Editing a nanobody against Immunity protein 8

The target was Immunity protein 8 from Enterobacterales: MNIELKGLRSLETEDSLINYWPTDPANFGCWIRAMIGPDDQDGAEAFDMLVCTPGWLQNELASNKALSGKGMIIVEEYDYDEILSYVEKKVIACNDSDWSKAAIKLSRFSFWEYEDYQP

The starting nanobody, numbered sequentially along its chain, was: QWQLVESGGGLVQAGGSLRLSCTASGFTGPIVIMGWYRQTAGNEREWVAFININGRTTYADSVKGRFTISRDNAKNTVYLQMNSLKPEDTAVYYCATRVQDPENDLRGTLYWGQGTPVTVSS

Predicted complex (target, then binder):
């Protein structure tokens, strides 16, 4: 089963990430939502990640003594094309025999909306 | 054929003002972000200011309070009002615009103008 990125948006502005620009591209933290699903089917599920810079992390650690690294994409500066390319590469690497297996792989580097869901 | 038509550069004395404009035409997709980079001789391009389709603006620290970016979505035109100009603002200013692919809303191409020289004399 091949999976694909179907949408990418900023949770800060609730707008498509292609229309996003941070206040400071060298010092930002932005939660993004990737909509990912099978390339031969309608529908997608949400996988959230935090795109941030080292300077932003340093400021957050001044207020919080520790931060979890799960779901982080650490970049030197904001570049939409580089973020998109990175996310697409990670998505392709999570292809598997079925969606449940692919989603588990995706959840290793993101926050999956159904991560703890048990039908 | 797409075009980015820049204007408004030139020579000005320190403390003076210039207004750059850039008009986009001939693109087949939505123009989602417009803005300006600048480049001095021997250096990489640096971003200056950007404005998105909803009017949200972002400025480099070196120009905050002196430069104002605005856009007219009906004309696909971006403006950069540059006040209190300093010799270190001397550069070639490049209009930049991101145009969304009409067939894939995740994709967009960044297009560059030819550059507008700005010289600020002391």
């Amino acid at each position: 089963m091949n999976i694909e990125l179907k949408g990418l948006r900023s949770l800060e502005t609730e707008d498509s990430l292609i229309n996003y620009w941070p206040t400071d591209p060298a010092n930002f933290g932005c939660w993004i939502r990737a909509m990912i699903g099978p390339d031969d089917q309608d529908g997608a599920e949400a996988f959230d990640m935090l795109v941030c810079t080292p300077g932003w992390l340093q400021n957050e650690l001044a207020s919080n003594k520790a931060l979890s690294g799960k779901g982080m994409i650490i970049v030197e500066e904001y570049d939409y094309d580089e973020i998109l390319s990175y996310v697409e590469k990670k998505v392709i690497a999570c292809n598997d025999s079925d969606w449940s297996k692919a989603a588990i792989k995706l959840s290793r580097f993101s926050f999956w909306e159904y991560e703890d869901y048990q039908p | 054929q797409w075009q980015l038509v820049e204007s408004g550069g030139g020579l000005v004395q320190a403390g003076g003002s210039l207004r750059l404009s850039c008009t986009a035409s001939g693109f087949t997709g939505p123009i989602v972000i417009m803005g300006w980079y600048r480049q001095t001789a021997g250096n990489e391009r640096e971003w200056v200011a950007f404005i998105n389709i909803n009017g949200r603006t972002t400025y480099a620290d070196s120009v905050k309070g002196r430069f104002t970016i605005s856009r007219d979505n009906a004309k696909n035109t971006v403006y950069l009002q540059m006040n209190s100009l300093k010799p270190e603002d001397t550069a070639v200013y490049y209009c930049a615009t991101r145009v969304q692919d009409p067939e894939n809303d995740l994709r967009g191409t960044l297009y560059w103008g030819q550059g507008t020289p700005v010289t600020v004399s002391s």

All structures and changes in binding described here were computed from predicted interfaces, not measured.

The first candidate carried L106N, in the binder's CDR3 loop. Leu106 lay against target Leu5, Gly7, Leu8 and Leu84, and its backbone hydrogen-bonded to target Tyr80. The modelled interaction got weaker, so the starting design remained the reference, the best design so far. Asn106 kept the Tyr80 and Leu84 contacts and bonded to the Leu8 backbone, but lost the other packing. A new hydrogen bond apparently could not replace leucine's fit against this nonpolar patch.

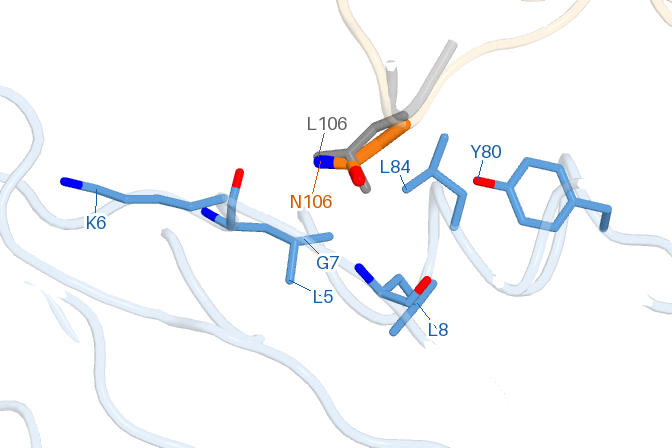
L106N, with the old side chain in gray, the new one in orange and target residues, including Leu5, Leu8 and Leu84, in blue. Each close-up shows one of several predicted models, with close polar atoms joined by dashes; only those that persist from model to model count as bonds in the text.

The next candidate combined I53L/L106D. In CDR2, Ile53 touched target Asn19 and bonded to it through its backbone, while Leu106 covered the nonpolar patch. The pair was predicted to be damaging and was dropped. Leu53 kept only the bond. Asp106 gained hydrogen bonds to target Ser16 and the Leu8 backbone but left Leu5 and Leu84. Placing a charge among leucines was probably costly, although either edit could have contributed.

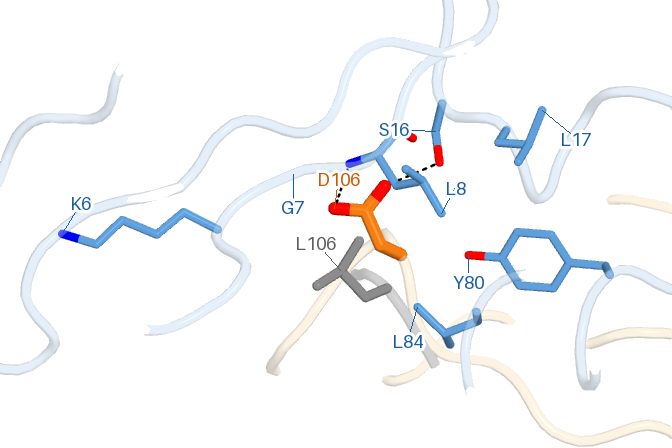
L106D amid target residues including Gly7, Leu8, Ser16 and Tyr80.

V32L/D105P changed Val32 in CDR1, which rested on target Ile18 and Asn19, and Asp105 in CDR3, which grazed target Lys6, Ser16 and Ile18. The modelled interaction got stronger, and this candidate became the reference. Leu32 lay against Ile18, which Pro105 only brushed. Binder Arg56 gained contact with target Thr13, while binder Gln100 left Ile18. Leucine may have covered Ile18 better, or proline may have stiffened the loop; the two effects were not separated.

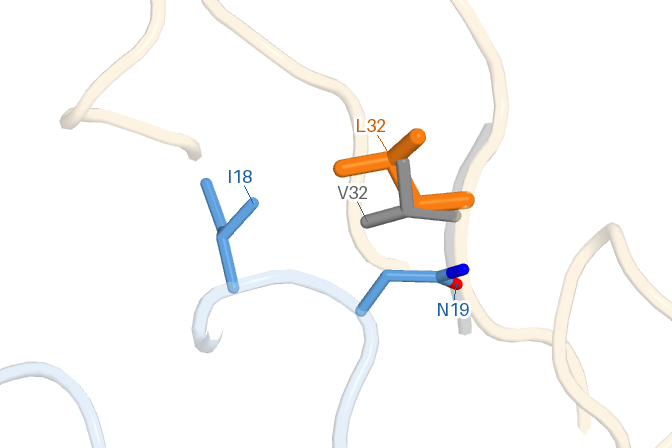
V32L beside target Ile18 and Asn19.

T58S removed a methyl group from Thr58, a CDR2 residue touching target Trp21 and Thr23. Predicted binding was about the same, and the reference stayed. Ser58 still met Trp21 and exchanged the Thr23 contact for a hydrogen bond to the backbone of target Pro22, plausibly an even trade.

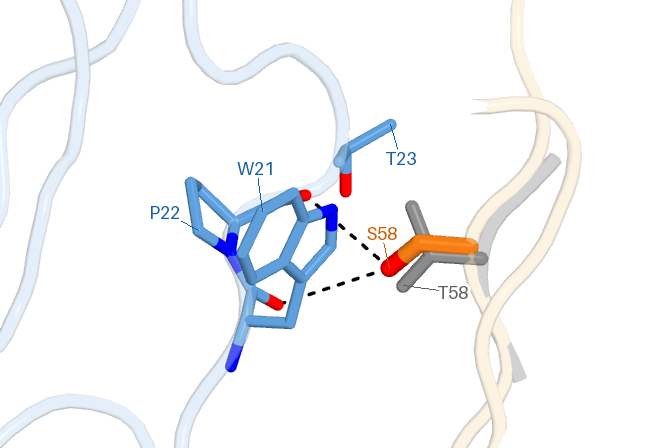
T58S with target Trp21, Pro22 and Thr23.

I33H/L106Y introduced two rings. Ile33 in CDR1 had touched target Asn19, and Leu106 had occupied the patch around target Leu8. The modelled interaction became far weaker, and neither edit was kept. His33 bonded to the backbone of target Ile18. Tyr106 bonded to the backbone of target Leu5 and reached Lys6, but lost Leu8. Binder Asn52 and Ile53 also lost their hydrogen bonds to Asn19, suggesting that one or both rings had displaced the binder.

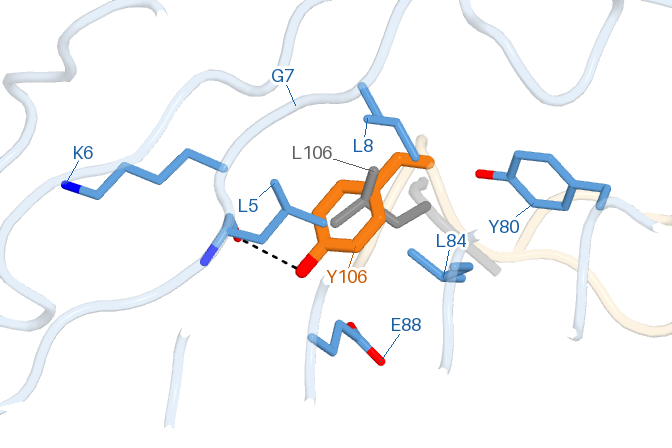
L106Y among target residues including Leu5, Lys6, Leu8 and Leu84.

Y59F took the hydroxyl off Tyr59, a CDR2 residue that scarcely reached target Thr23. The edit was predicted to be tolerated, without a gain, and was not adopted. Phe59 remained just as peripheral, which probably explained the result. Binder Asp61 no longer sat near the like charge of target Asp24, but this brought no evident benefit.

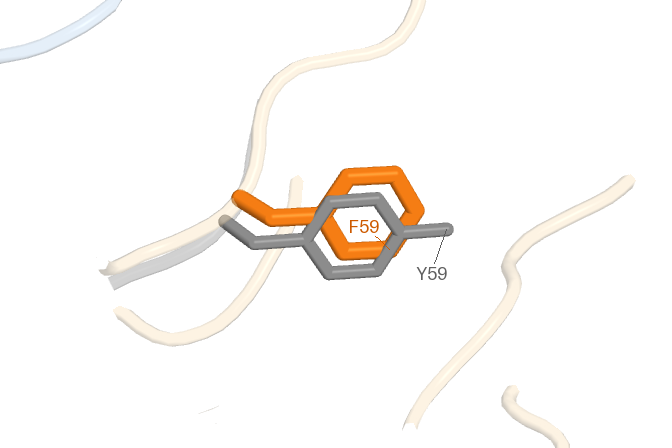
Y59F, with no target residue near enough to be drawn.

In I31V/G108Y, the CDR1 edit replaced Ile31, which had no lasting target contact, and the CDR3 edit replaced Gly108, which skimmed target Ile18 and Asp81. The combination was predicted to be advantageous and became the reference. Tyr108 lay against target Ile18, Tyr80 and Asp81 and hydrogen-bonded to Asp81. Binder Arg98 traded its salt bridge with Asp81 for contact with target Trp21, and binder Asn54 switched its hydrogen bond from target Asp15 to Asn19. Filling the space beside Ile18 may have helped, though a contribution from Val31 could not be excluded.

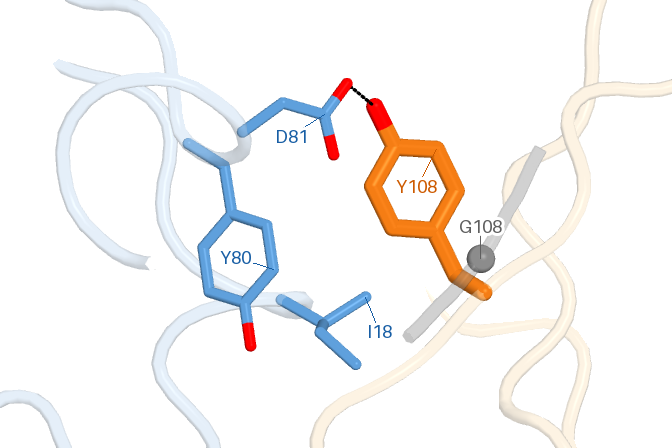
G108Y next to target Ile18, Tyr80 and Asp81.

L32D/I53L altered Leu32, which now touched target Ile18 and Asn19, and Ile53, whose backbone bonded to Asn19. This weakened the modelled interaction, and the reference held. Asp32 lost Ile18 and sat near the negative charge of target Asp15, while binder Asn52, Leu53 and Asn54 all lacked their bonds to Asn19. Charge repulsion and the disrupted network were both plausible causes.

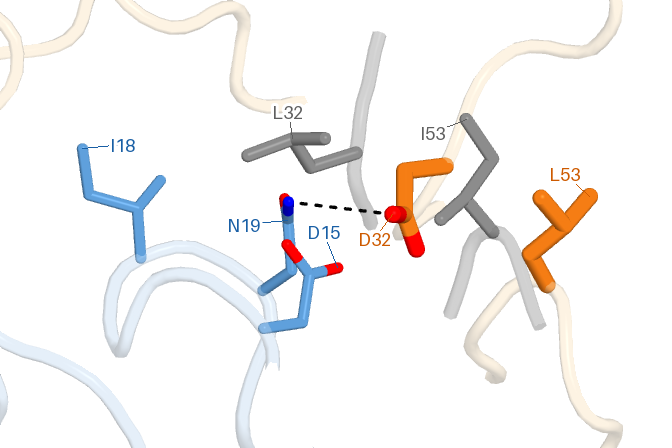
L32D/I53L with target Asp15, Ile18 and Asn19.

Y59K/R98S replaced the peripheral Tyr59 together with Arg98, a CDR3 residue lying across target Ile18 and Trp21. The candidate was predicted to be severely damaging and was discarded. Neither new residue made a steady target contact, and binder Asn54 lost its bond to target Asn19. Arginine's long side chain offers packing surface as well as charge, and losing that reach was the likelier cause, although Lys59 was not tested alone.

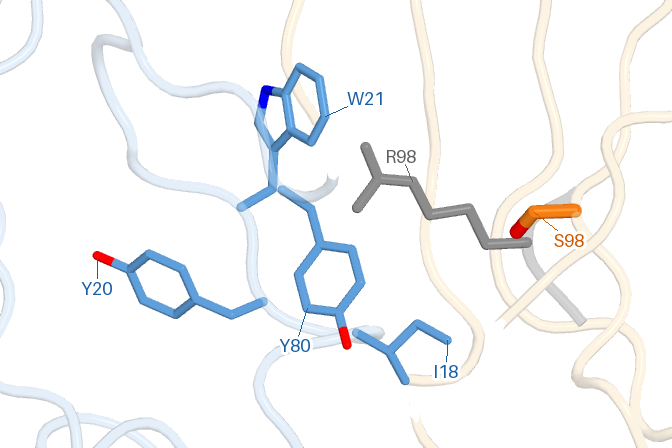
R98S with target Ile18, Tyr20, Trp21 and Tyr80.

Y108F removed the hydroxyl from Tyr108, which touched target Ile18, Tyr80 and Asp81 and bonded to Asp81. The modelled interaction hardly changed, so tyrosine stayed. Phe108 kept Ile18 and Tyr80 but let go of Asp81, implying that this hydrogen bond added little.

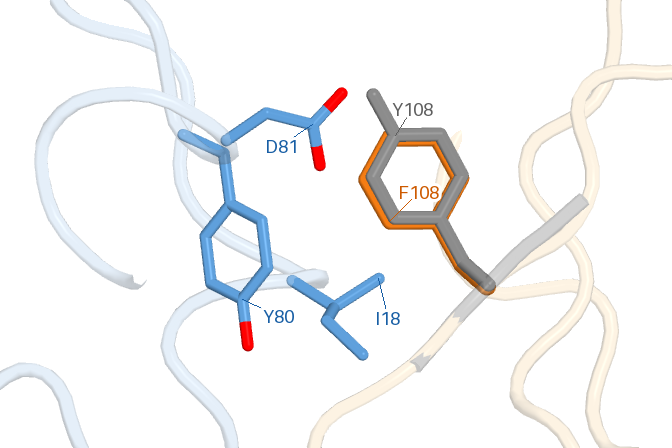
Y108F beside target Ile18, Tyr80 and Asp81.

T57A shortened Thr57, a CDR2 residue with no consistent target contact. The modelled interaction grew stronger, making this candidate the reference. Ala57 did not engage the target either, so the contacts did not explain the gain.

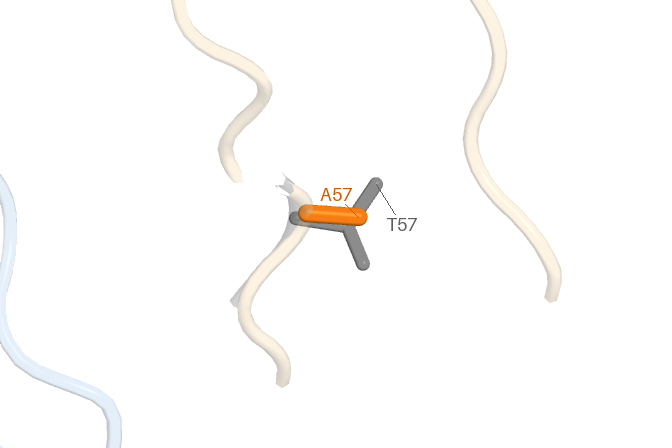
T57A, with no target residue close enough to show.

R107Y/Y108V edited two CDR3 neighbours. Arg107 leaned on target Leu84 and formed a salt bridge with Glu88; Tyr108, in this reference, touched target Ile18 and Tyr80. Together the edits were predicted to be damaging, and they were set aside. Both new residues kept the packing partners, but Tyr107 offered Glu88 only a hydrogen bond, and binder Arg98 lost target Trp21. The missing charge pair may have mattered, though valine's share was unknown.

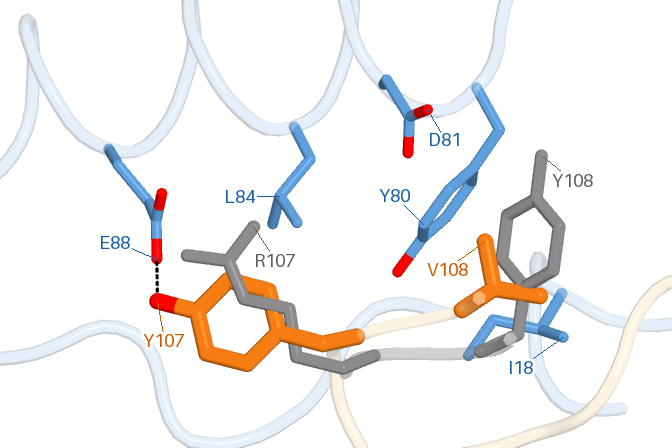
R107Y/Y108V with target Ile18, Tyr80, Asp81, Leu84 and Glu88.

P105H replaced the CDR3 proline that lightly touched target Lys6, Ser16 and Ile18. It was predicted to be neutral, and proline was retained. His105 only grazed Ser16 and Ile18, and binder Arg98 lost its Ile18 contact. Proline's rigidity therefore seemed unnecessary here.

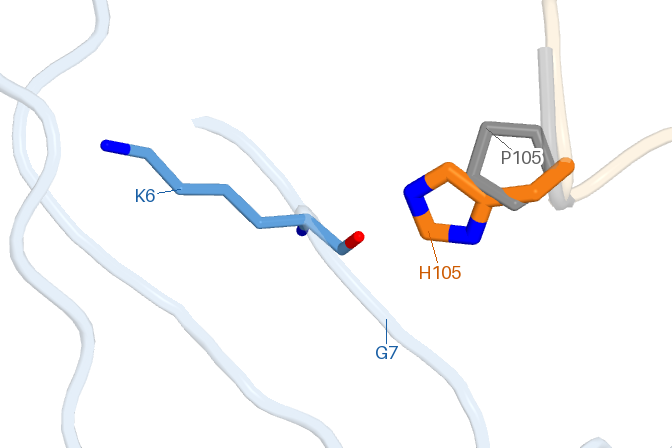
P105H near target Lys6 and Gly7.

Y108S removed the ring that rested on target Ile18 and Tyr80. The modelled interaction stayed about as strong, and the reference was unchanged. Ser108 still touched Ile18, while binder Arg98 regained its salt bridge with target Asp81 and, like binder Thr58, left target Trp21. The ring appeared dispensable, perhaps because a small side chain still reached Ile18 and the salt bridge compensated.

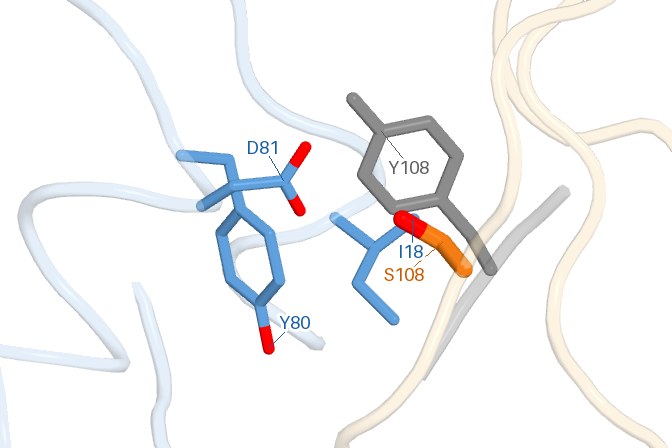
Y108S with target Ile18, Tyr80 and Asp81.

Y108F was then tried on the reference containing Ala57, where Tyr108 met target Ile18 and Tyr80. It was again predicted to be tolerated and was not carried forward. Phe108 preserved both contacts, consistent with a hydroxyl that contributed little.

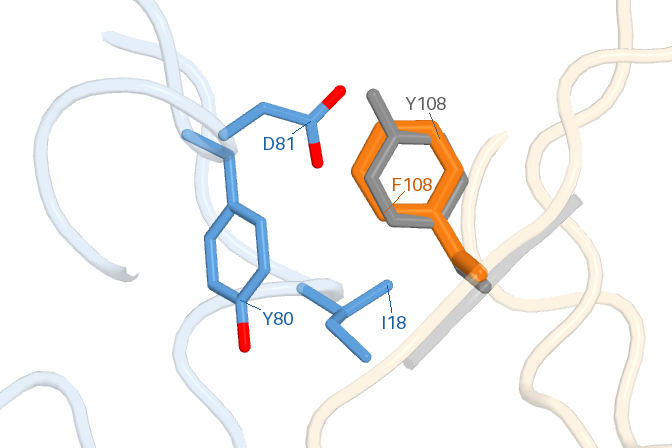
Y108F alongside target Ile18, Tyr80 and Asp81.

L32T/L106E made two binder leucines polar: Leu32, on target Ile18 and Asn19, and Leu106, on target Leu5, Gly7, Leu8 and Leu84. A much weaker modelled interaction resulted, and the candidate was dropped. Thr32 kept both partners, whereas Glu106 retained only Leu84 and its backbone bond to target Tyr80. This pointed to the uncovered nonpolar patch as the likely cost, without clearing Thr32.

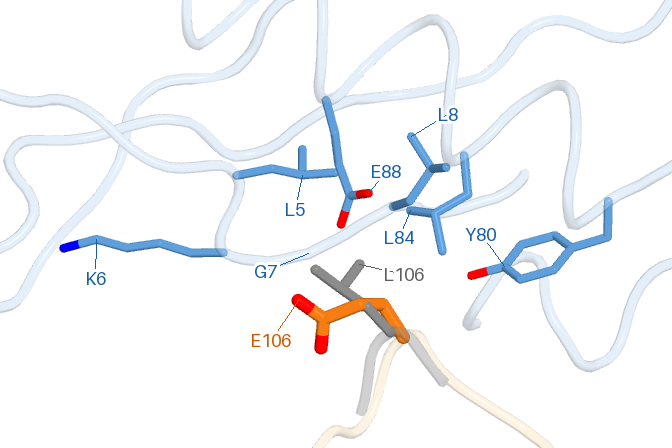
L106E among target residues including Leu5, Gly7, Leu8 and Leu84.

L32F/R107G enlarged Leu32, which touched target Ile18 and Asn19, and removed the Arg107 side chain that met target Leu84 and Glu88. The pair was predicted to be highly damaging and was not kept. Phe32 lost Ile18, Gly107 lost both Leu84 and the salt bridge, and binder Asn52 and Ile53 lost their bonds to Asn19. The ring may have crowded that network while glycine loosened CDR3.

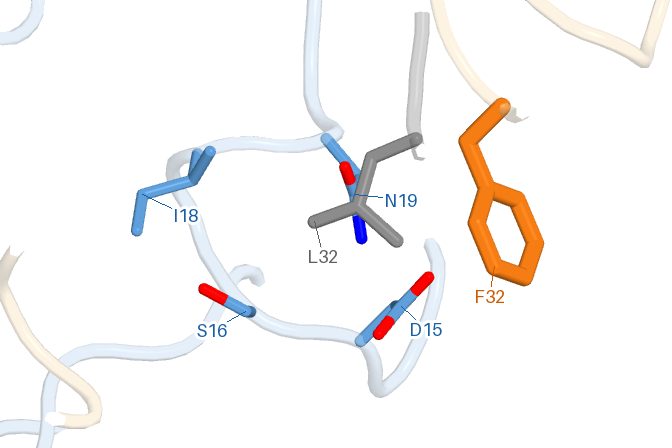
L32F with target Asp15, Ser16, Ile18 and Asn19.

The best design overall carried I31V/V32L/T57A/D105P/G108Y. Its interface was predicted with confidence, and its modelled interaction was far stronger than the starting nanobody's: QWQLVESGGGLVQAGGSLRLSCTASGFTGPVLIMGWYRQTAGNEREWVAFININGRATYADSVKGRFTISRDNAKNTVYLQMNSLKPEDTAVYYCATRVQDPENPLRYTLYWGQGTPVTVSS

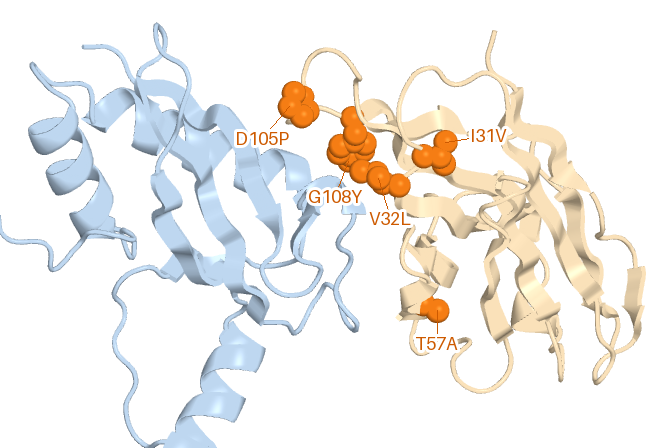
The final complex, with the target in pale blue, the binder in pale orange and side chains that differ from the start as orange spheres.

Against this target, the predictions favored leucine at binder position 106, on the patch formed by target Leu5, Gly7, Leu8 and Leu84. They also favored leucine at binder position 32, beside target Ile18, and long, positive arginines at 98, across target Ile18 and Trp21, and at 107, paired with target Glu88. Binder Asn52, Ile53 and Asn54 held target Asn19 through hydrogen bonds, while the unedited aromatic binder residues Trp47 and Phe50 covered Trp21. Most of these preferences were inferred from paired edits.

Binder position 108 accepted tyrosine, phenylalanine or serine, all reaching target Ile18. Positions 58, 59 and 105 tolerated the single edits tried, and alanine was favored at 57 for no visible reason. The predictions disfavored candidates that put polar, charged or bulky residues at binder positions 32 or 106, removed either arginine, or broke the bonds around target Asn19, even when new hydrogen bonds formed elsewhere.